The starting design is an 88-residue minibinder aimed at ribosomal protein S18-alanine N-acetyltransferase from Aerococcaceae.

Target sequence: MDSKHYQVVPFTGAQLPEAFRQVIIEGNQALHWNEAQSRDDFQLDQTEYYLLLDHDQVLGYVGLHHVLDEVTLNLVYIQPDLRGQGLGRQLLDFVLNQLAHRGIRHVFLEVRQANAAALGLYQQAGFETLIVRPRYYQHPVDDAVIMQKLLSRSEKEGEPS

Starting binder: MDKEKLKELFQLLVQAVKNNDKEKFAEVLEEIFSALGGEFPSDKDEYYEKVFRYIQGFMRGRRRDPDEPLDEYDVEMYERLVKKLAKQ

The two are predicted to dock like this:
């Protein structure tokens, strides 16, 4: 991978340029967020996006909400033609490290039980299952797996490998 | 404390946010604090606005239909939020 030109750049929802918003809206539709939900999300104070960029090209992104010392990861997206190359894991690890440096202590997410690829990704990144919400998702019906990762610069160094 | 009563109060709180009913929101939030037994923040207006905006964000940023009944996880999440914001 030529990592010299890849950057991960944070934005608040309000800071997102319209061209990046359009890419995120399309990616979010693949994650079952309609355009109205995405545009509403851009207006929230707690909304942050970390974009994986090659110059001005959006290769992927993480969308999250930040409240006090907690973050919920809402959206993790890699462009389809770039999947299977470890970029999702690299982006996720970068974001988690930045959150830890910012003093975030808890990161939460929800994922379909049937989404083995995403579950594997999050487990490898150190997330643990907190609870399963039965039949939470629709179209099709599926359970939601709520996962948590505890962050700390000292905790991160002390975690068993 | 009655967990069903707390669940009902948080359901009313979320509904007040959905309806942008700030008077009802304040009434219900004070009732939640009475039920929890905690000390209510002295700067009430700032606290109300803070809690209101964060609940609004949860409703907008999730796939959650605001008309769906809250479950135990929802209630625990909102309780944590309300308590943490009271200590700022």
């Amino acid at each position: 991978m030529d990592s010299k030109h890849y950057q991960v750049v944070p934005f608040t929802g309000a800071q997102l340029p319209e061209a990046f918003r359009q890419v995120i809206i399309e990616g979010n539709q693949a994650l079952h967020w309609n355009e109205a939900q995405s545009r509403d999300d851009f207006q929230l104070d707690q909304t942050e996006y970390y974009l994986l960029l090659d110059h001005d090209q959006v290769l992927g992104y993480v969308g999250l909400h930040h409240v006090l010392d907690e973050v919920t990861l809402n959206l993790v997206y890699i462009q389809p033609d770039l999947r299977g190359q470890g970029l999702g894991r690299q982006l996720l690890d970068f974001v988690l490290n930045q959150l830890a440096h910012r003093g975030i202590r808890h990161v939460f997410l929800e994922v379909r039980q049937a989404n083995a690829a995403a579950l594997g990704l999050y487990q490898q990144a150190g997330f643990e299952t907190l609870i399963v919400r039965p039949r939470y998702y629709q179209h099709p019906v599926d359970d939601a797996v709520i996962m948590q990762k505890l962050l700390s610069r000292s905790e991160k160094e002390g975690e068993p490998s | 404390m009655d967990k069903e009563k707390l669940k009902e109060l948080f359901q009313l709180l979320v509904q007040a946010v959905k309806n942008n009913d700030k008077e009802k929101f304040a009434e219900v939030l004070e009732e939640i604090f009475s039920a929890l037994g905690g000390e209510f923040p002295s700067d009430k207006d700032e606290y109300y606005e803070k809690v209101f905006r964060y609940i609004q964000g949860f409703m907008r940023g999730r796939r959650r239909d605001p008309d769906e009944p809250l479950d135990e996880y929802d209630v625990e999440m909102y309780e944590r939020l309300v308590k943490k914001l009271a200590k700022q």

The binder sits against the target with its third and fourth helices and the loop between them. On helix 3, Y54 rests against target Q46 and V67, and R60 against target L44. Helix 4 lays Y73 across target I131, R133 and I146, while its far end meets target L68, D69 and E70. All structures and outcomes here are model predictions, with no experiment behind them. Each variant is built on and compared with the best design so far, called the template.

The first variant changes R to K at position 53 in helix 3 and L to Y at position 81 in helix 4. It ranks about level with the template and is set aside. Both old residues only graze the target. K53 forms a salt bridge with target D45 and a backbone hydrogen bond to Q46, while Y81 meets target V67 and hydrogen-bonds to E70. These added contacts bring no net gain.

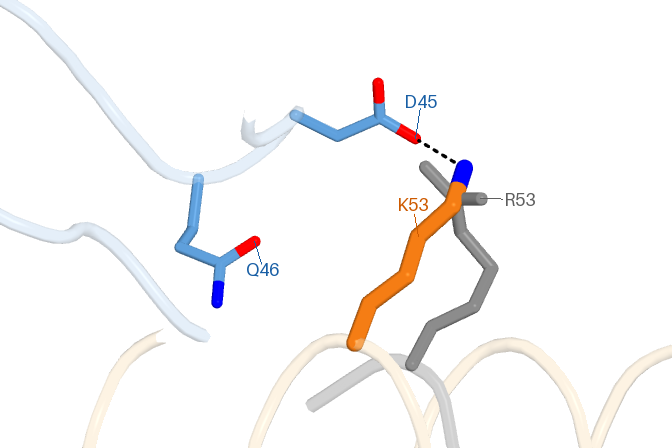
R to K at position 53 beside target D45 and Q46, with the old side chain gray, the new one orange and the target's residues blue. The close-ups each come from a single predicted structure, whose polar contacts are dashed; the description keeps to bonds found in a majority of the models.

Replacing R with I at position 60 and Y with F at position 73 gives a better predicted binder, which becomes the template. R60 leaned on target L44, whereas I60 nestles among target W33, D40, D41 and L44 and makes a backbone hydrogen bond to Q37. F73 keeps the tyrosine's partners. A compact hydrophobic group between the target's tryptophan and leucine is a plausible source of the gain, though the replacements are not tested separately.

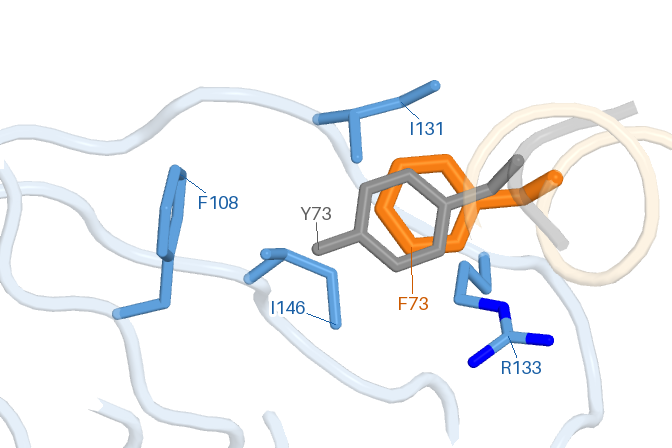
Y to F at position 73, with target F108, I131, R133 and I146.

Next come G to A at position 61 in helix 3 and L to I at position 81. This variant is predicted to bind better, and both are kept. A61, like the glycine, only brushes target W33, H65 and N74, but alanine generally steadies a helix. I81 settles against target V67, which the leucine hardly reached. Either effect could contribute.

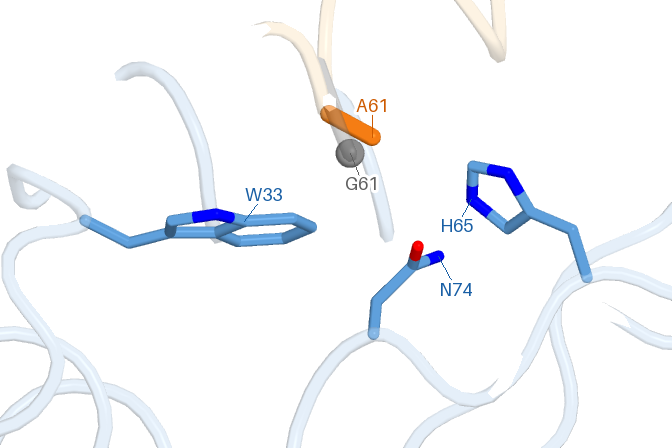
G to A at position 61, with target W33, H65 and N74.

With F to L at position 73 and D to S at position 74, both in helix 4, the design ranks lower. L73 retains the ring's contacts with target I131, R133 and I146, but S74 gives up the salt bridge to R133 and finds no steady partner. The lost charge pair may be the cost, or leucine may cover the patch less well.

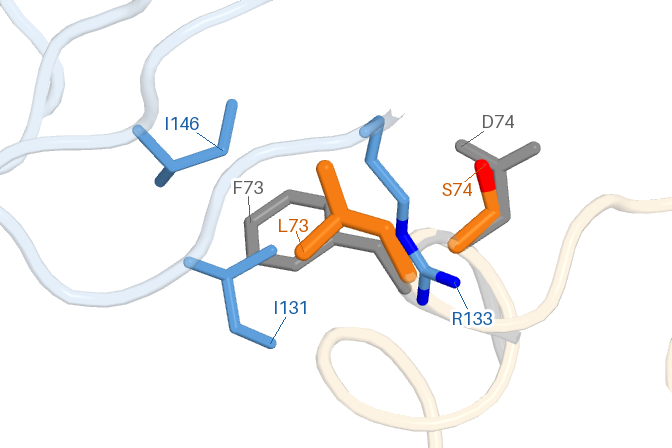
F to L at position 73 and D to S at position 74, with target I131, R133 and I146.

Changing R to F at position 64 in the connecting loop and Q to Y at position 88 at the chain's end yields a poorer predicted binder. R64 lay against target Y136, but F64 makes no lasting contact, and neighboring binder R63 loses Y136 too. Y88 sits more closely against target L68 than the glutamine did, apparently too little compensation for a loosened loop.

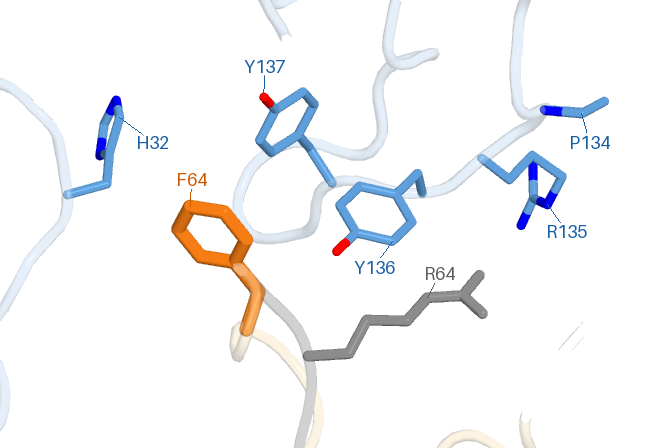
R to F at position 64, with target H32, P134, R135, Y136 and Y137.

The variant with R to N at position 53 and M to R at position 77 in helix 4 is expected to be a stronger binder and takes over as template. N53 keeps the backbone hydrogen bond to target Q46 but drops the arginine's salt bridge to D45. R77 loses the methionine's contact with target F108 and gains no steady replacement. With both positions shedding interactions, the contacts do not explain the improvement.

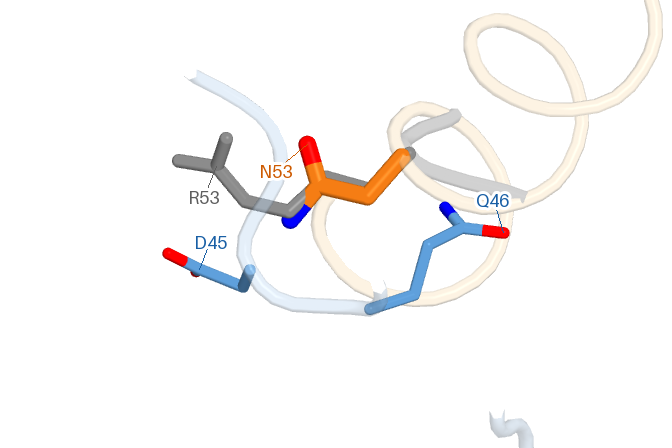
R to N at position 53, with target D45 and Q46.

At the end of helix 4, K to H at position 84 and L to V at position 85 leave the ranking about the same, so the template stands. H84 still touches target L68 but lacks the lysine's salt bridges to D69 and E70, and the shorter V85 scarcely reaches L68. This edge seems tolerant, although new helix 3 contacts may offset the losses.

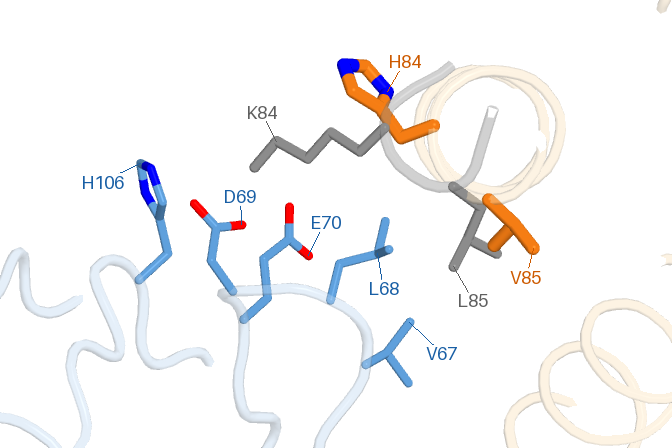
K to H at position 84 and L to V at position 85, with target V67, L68, D69, E70 and H106.

Combining R to Q at position 63 in the loop with F to G at position 73 makes the design less likely to bind, by the model. R63 hydrogen-bonded to the backbone of target L31 and N74 and lay against Y136 and Y137; Q63 keeps only Y137. Glycine leaves target I131 and I146 uncovered and may also loosen the helix. Either replacement could be responsible.

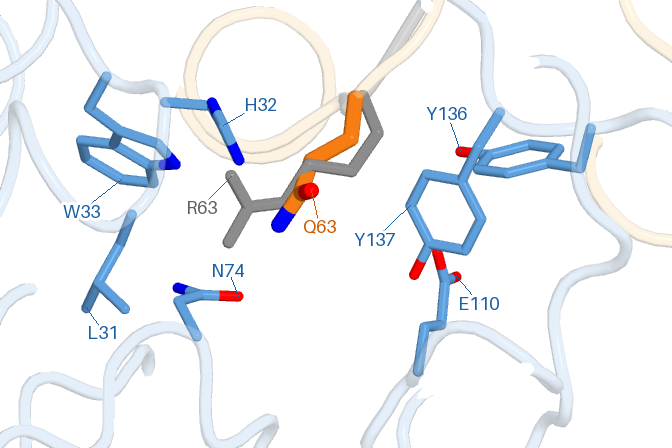
R to Q at position 63, with target L31, H32, W33, N74, Y136 and Y137.

A single replacement, F to Y at position 73, restores the starting residue. It is predicted to bind better and joins the template. In this background the phenylalanine touches target I131 and I146, while tyrosine reaches R133 as well. A ring with a polar tip plausibly suits two isoleucines bordered by an arginine. The result also suggests that the earlier paired gain came from I60.

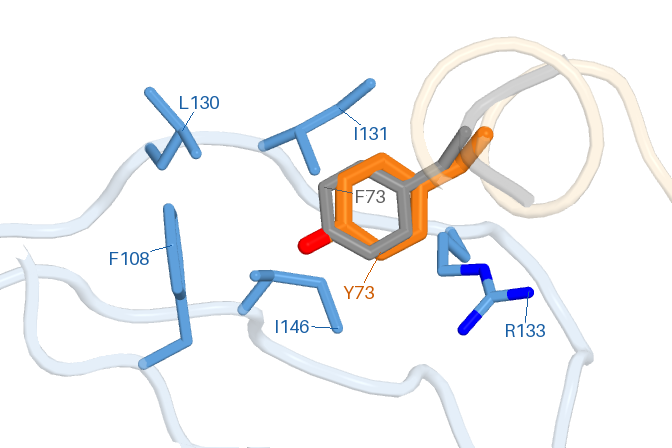
F to Y at position 73, with target F108, L130, I131, R133 and I146.

After I to L at position 60 and R to S at position 63, predicted binding is essentially unchanged, and neither is kept. L60 occupies much the same site, trading target L44 for closer contact with Q37. S63 loses the arginine's hydrogen bonds to the target backbone but makes one to target E110 and stays against Y137. Arginine therefore looks replaceable here, perhaps because serine finds a partner of its own.

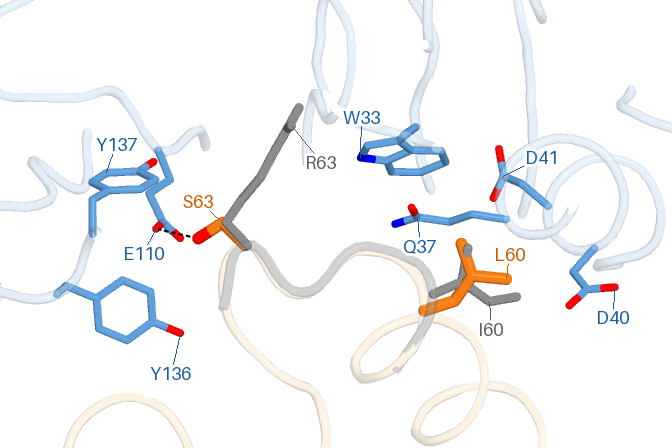
I to L at position 60 and R to S at position 63, with target W33, Q37, D40, D41, E110, Y136 and Y137.

Pairing R to K at position 62 in the loop with Y to D at position 73 produces a far poorer predicted binder. K62 gains a salt bridge to target E110, where the arginine had only glancing contacts. D73, however, abandons target I131 and I146 and hardly meets R133 despite its opposite charge. Losing the ring's hydrophobic cover is the likelier cause.

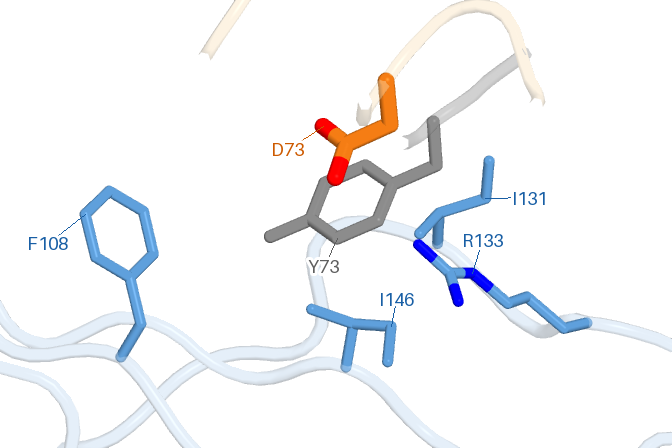
Y to D at position 73, with target F108, I131, R133 and I146.

In helix 3, Y to F at position 54 and I to V at position 60 rank on a par with the template, which stays. Either ring at 54 only skims target Q46 and V67. V60 preserves the isoleucine's contacts, including target W33 and L44, so a slightly smaller aliphatic group appears sufficient.

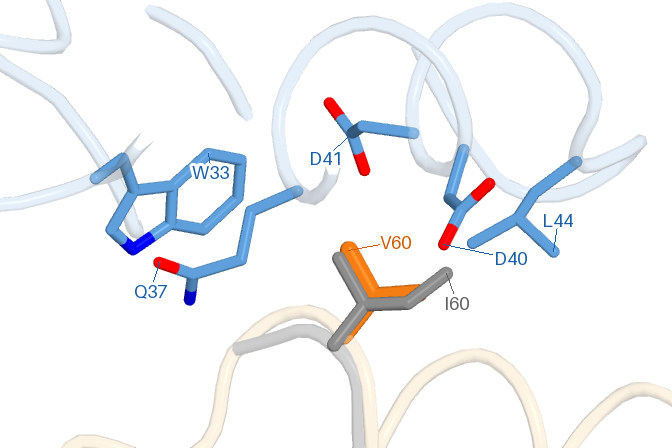
I to V at position 60, with target W33, Q37, D40, D41 and L44.

On its own, G to Y at position 57 in helix 3 is predicted to bind much worse. The glycine lay close to target L44, Q46 and H65. The tyrosine presses against Q46, and the binder shifts: N53 loses its hydrogen bond to target Q46, and I60 parts from target W33 and Q37. There seems to be no room for a ring where this helix approaches the target.

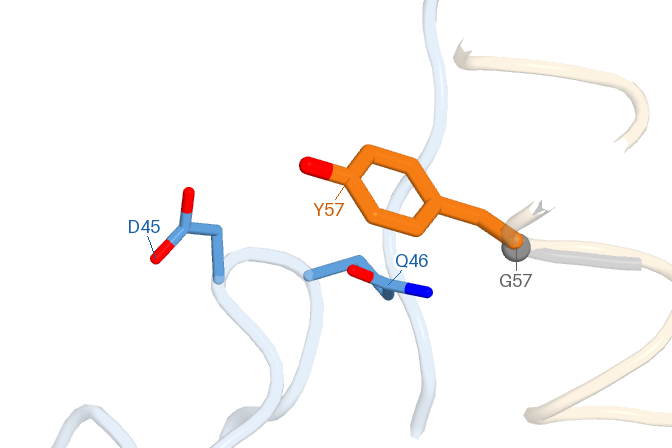
G to Y at position 57, with target D45 and Q46 and the old binder laid onto the new pose.

The design carrying N to D at position 53 and Y to N at position 73 ranks far lower. D53 adds a hydrogen bond to target Q46, though it brings negative charge near target D45. N73 holds on to target I131 but loses R133 and I146. A small polar residue again seems a poor substitute for the ring, but the two effects cannot be separated.

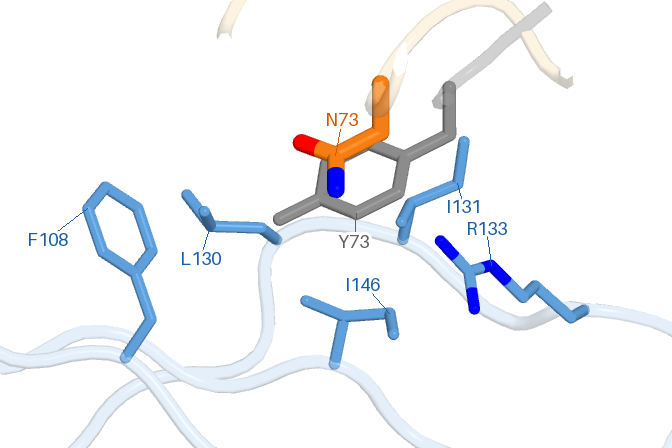
Y to N at position 73, with target F108, L130, I131, R133 and I146.

With Y to H at position 54 and D to A at position 71, just before helix 4, the variant is expected to be a much weaker binder. H54 sits closer to target V67 than the tyrosine did. A71 cannot form the aspartate's salt bridge to target R133, and binder Y73 loses that arginine too. D71 may help hold R133 against the ring, although the histidine could share the blame.

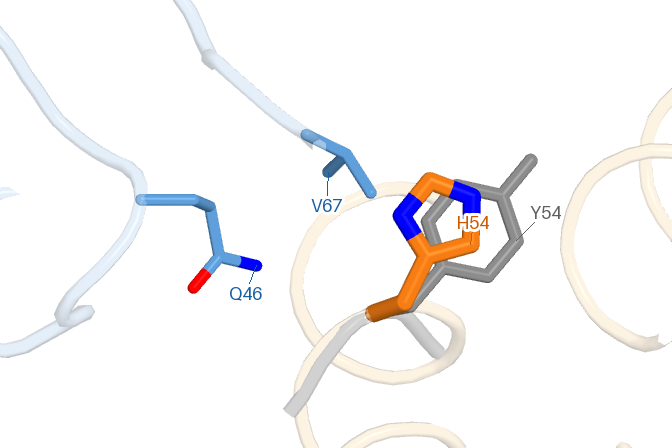
Y to H at position 54, with target Q46 and V67.

Changing only I to F at position 60 makes the design far less likely to bind, by the model. The isoleucine fitted among target W33, D40, D41 and L44, but phenylalanine makes no steady contact at all. Since leucine and valine were tolerated, the site probably selects for size and shape as well as hydrophobicity.

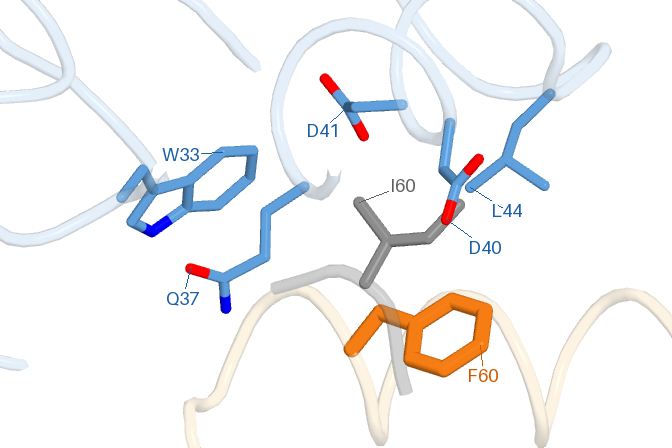
I to F at position 60, with target W33, Q37, D40, D41 and L44.

The best design is the template left by restoring Y73. It carries N53, I60, A61, R77 and I81, ranks far higher than the start and has a confidently predicted interface.

Final binder: MDKEKLKELFQLLVQAVKNNDKEKFAEVLEEIFSALGGEFPSDKDEYYEKVFNYIQGFMIARRRDPDEPLDEYDVERYERIVKKLAKQ

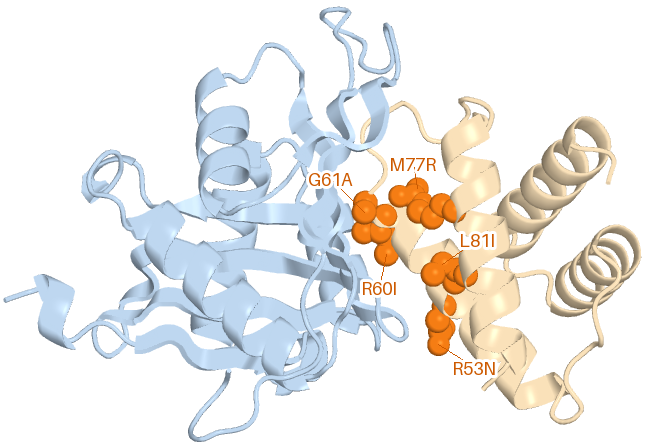
The whole final complex, with the target pale blue, the binder pale orange and side chains that differ from the start as orange spheres.

The predictions favor two main anchors on the binder. One is a compact aliphatic residue at 60, whether isoleucine, leucine or valine, beside target W33. The other is an aromatic ring at 73, preferably tyrosine, over target I131, R133 and I146, with D71 and D74 pairing with R133. Favored in support, on evidence from paired replacements, are A61 against target W33, I81 against target V67, and loop residues R63 and R64 along target Y137 and Y136. Positions 84 and 85 look more forgiving.

The predictions argue against a bulky ring at 57 or 60 and, less directly, against glycine or small polar residues at 73 and removal of the acids around target R133. Extra salt bridges elsewhere appear to matter less than keeping the two anchors seated.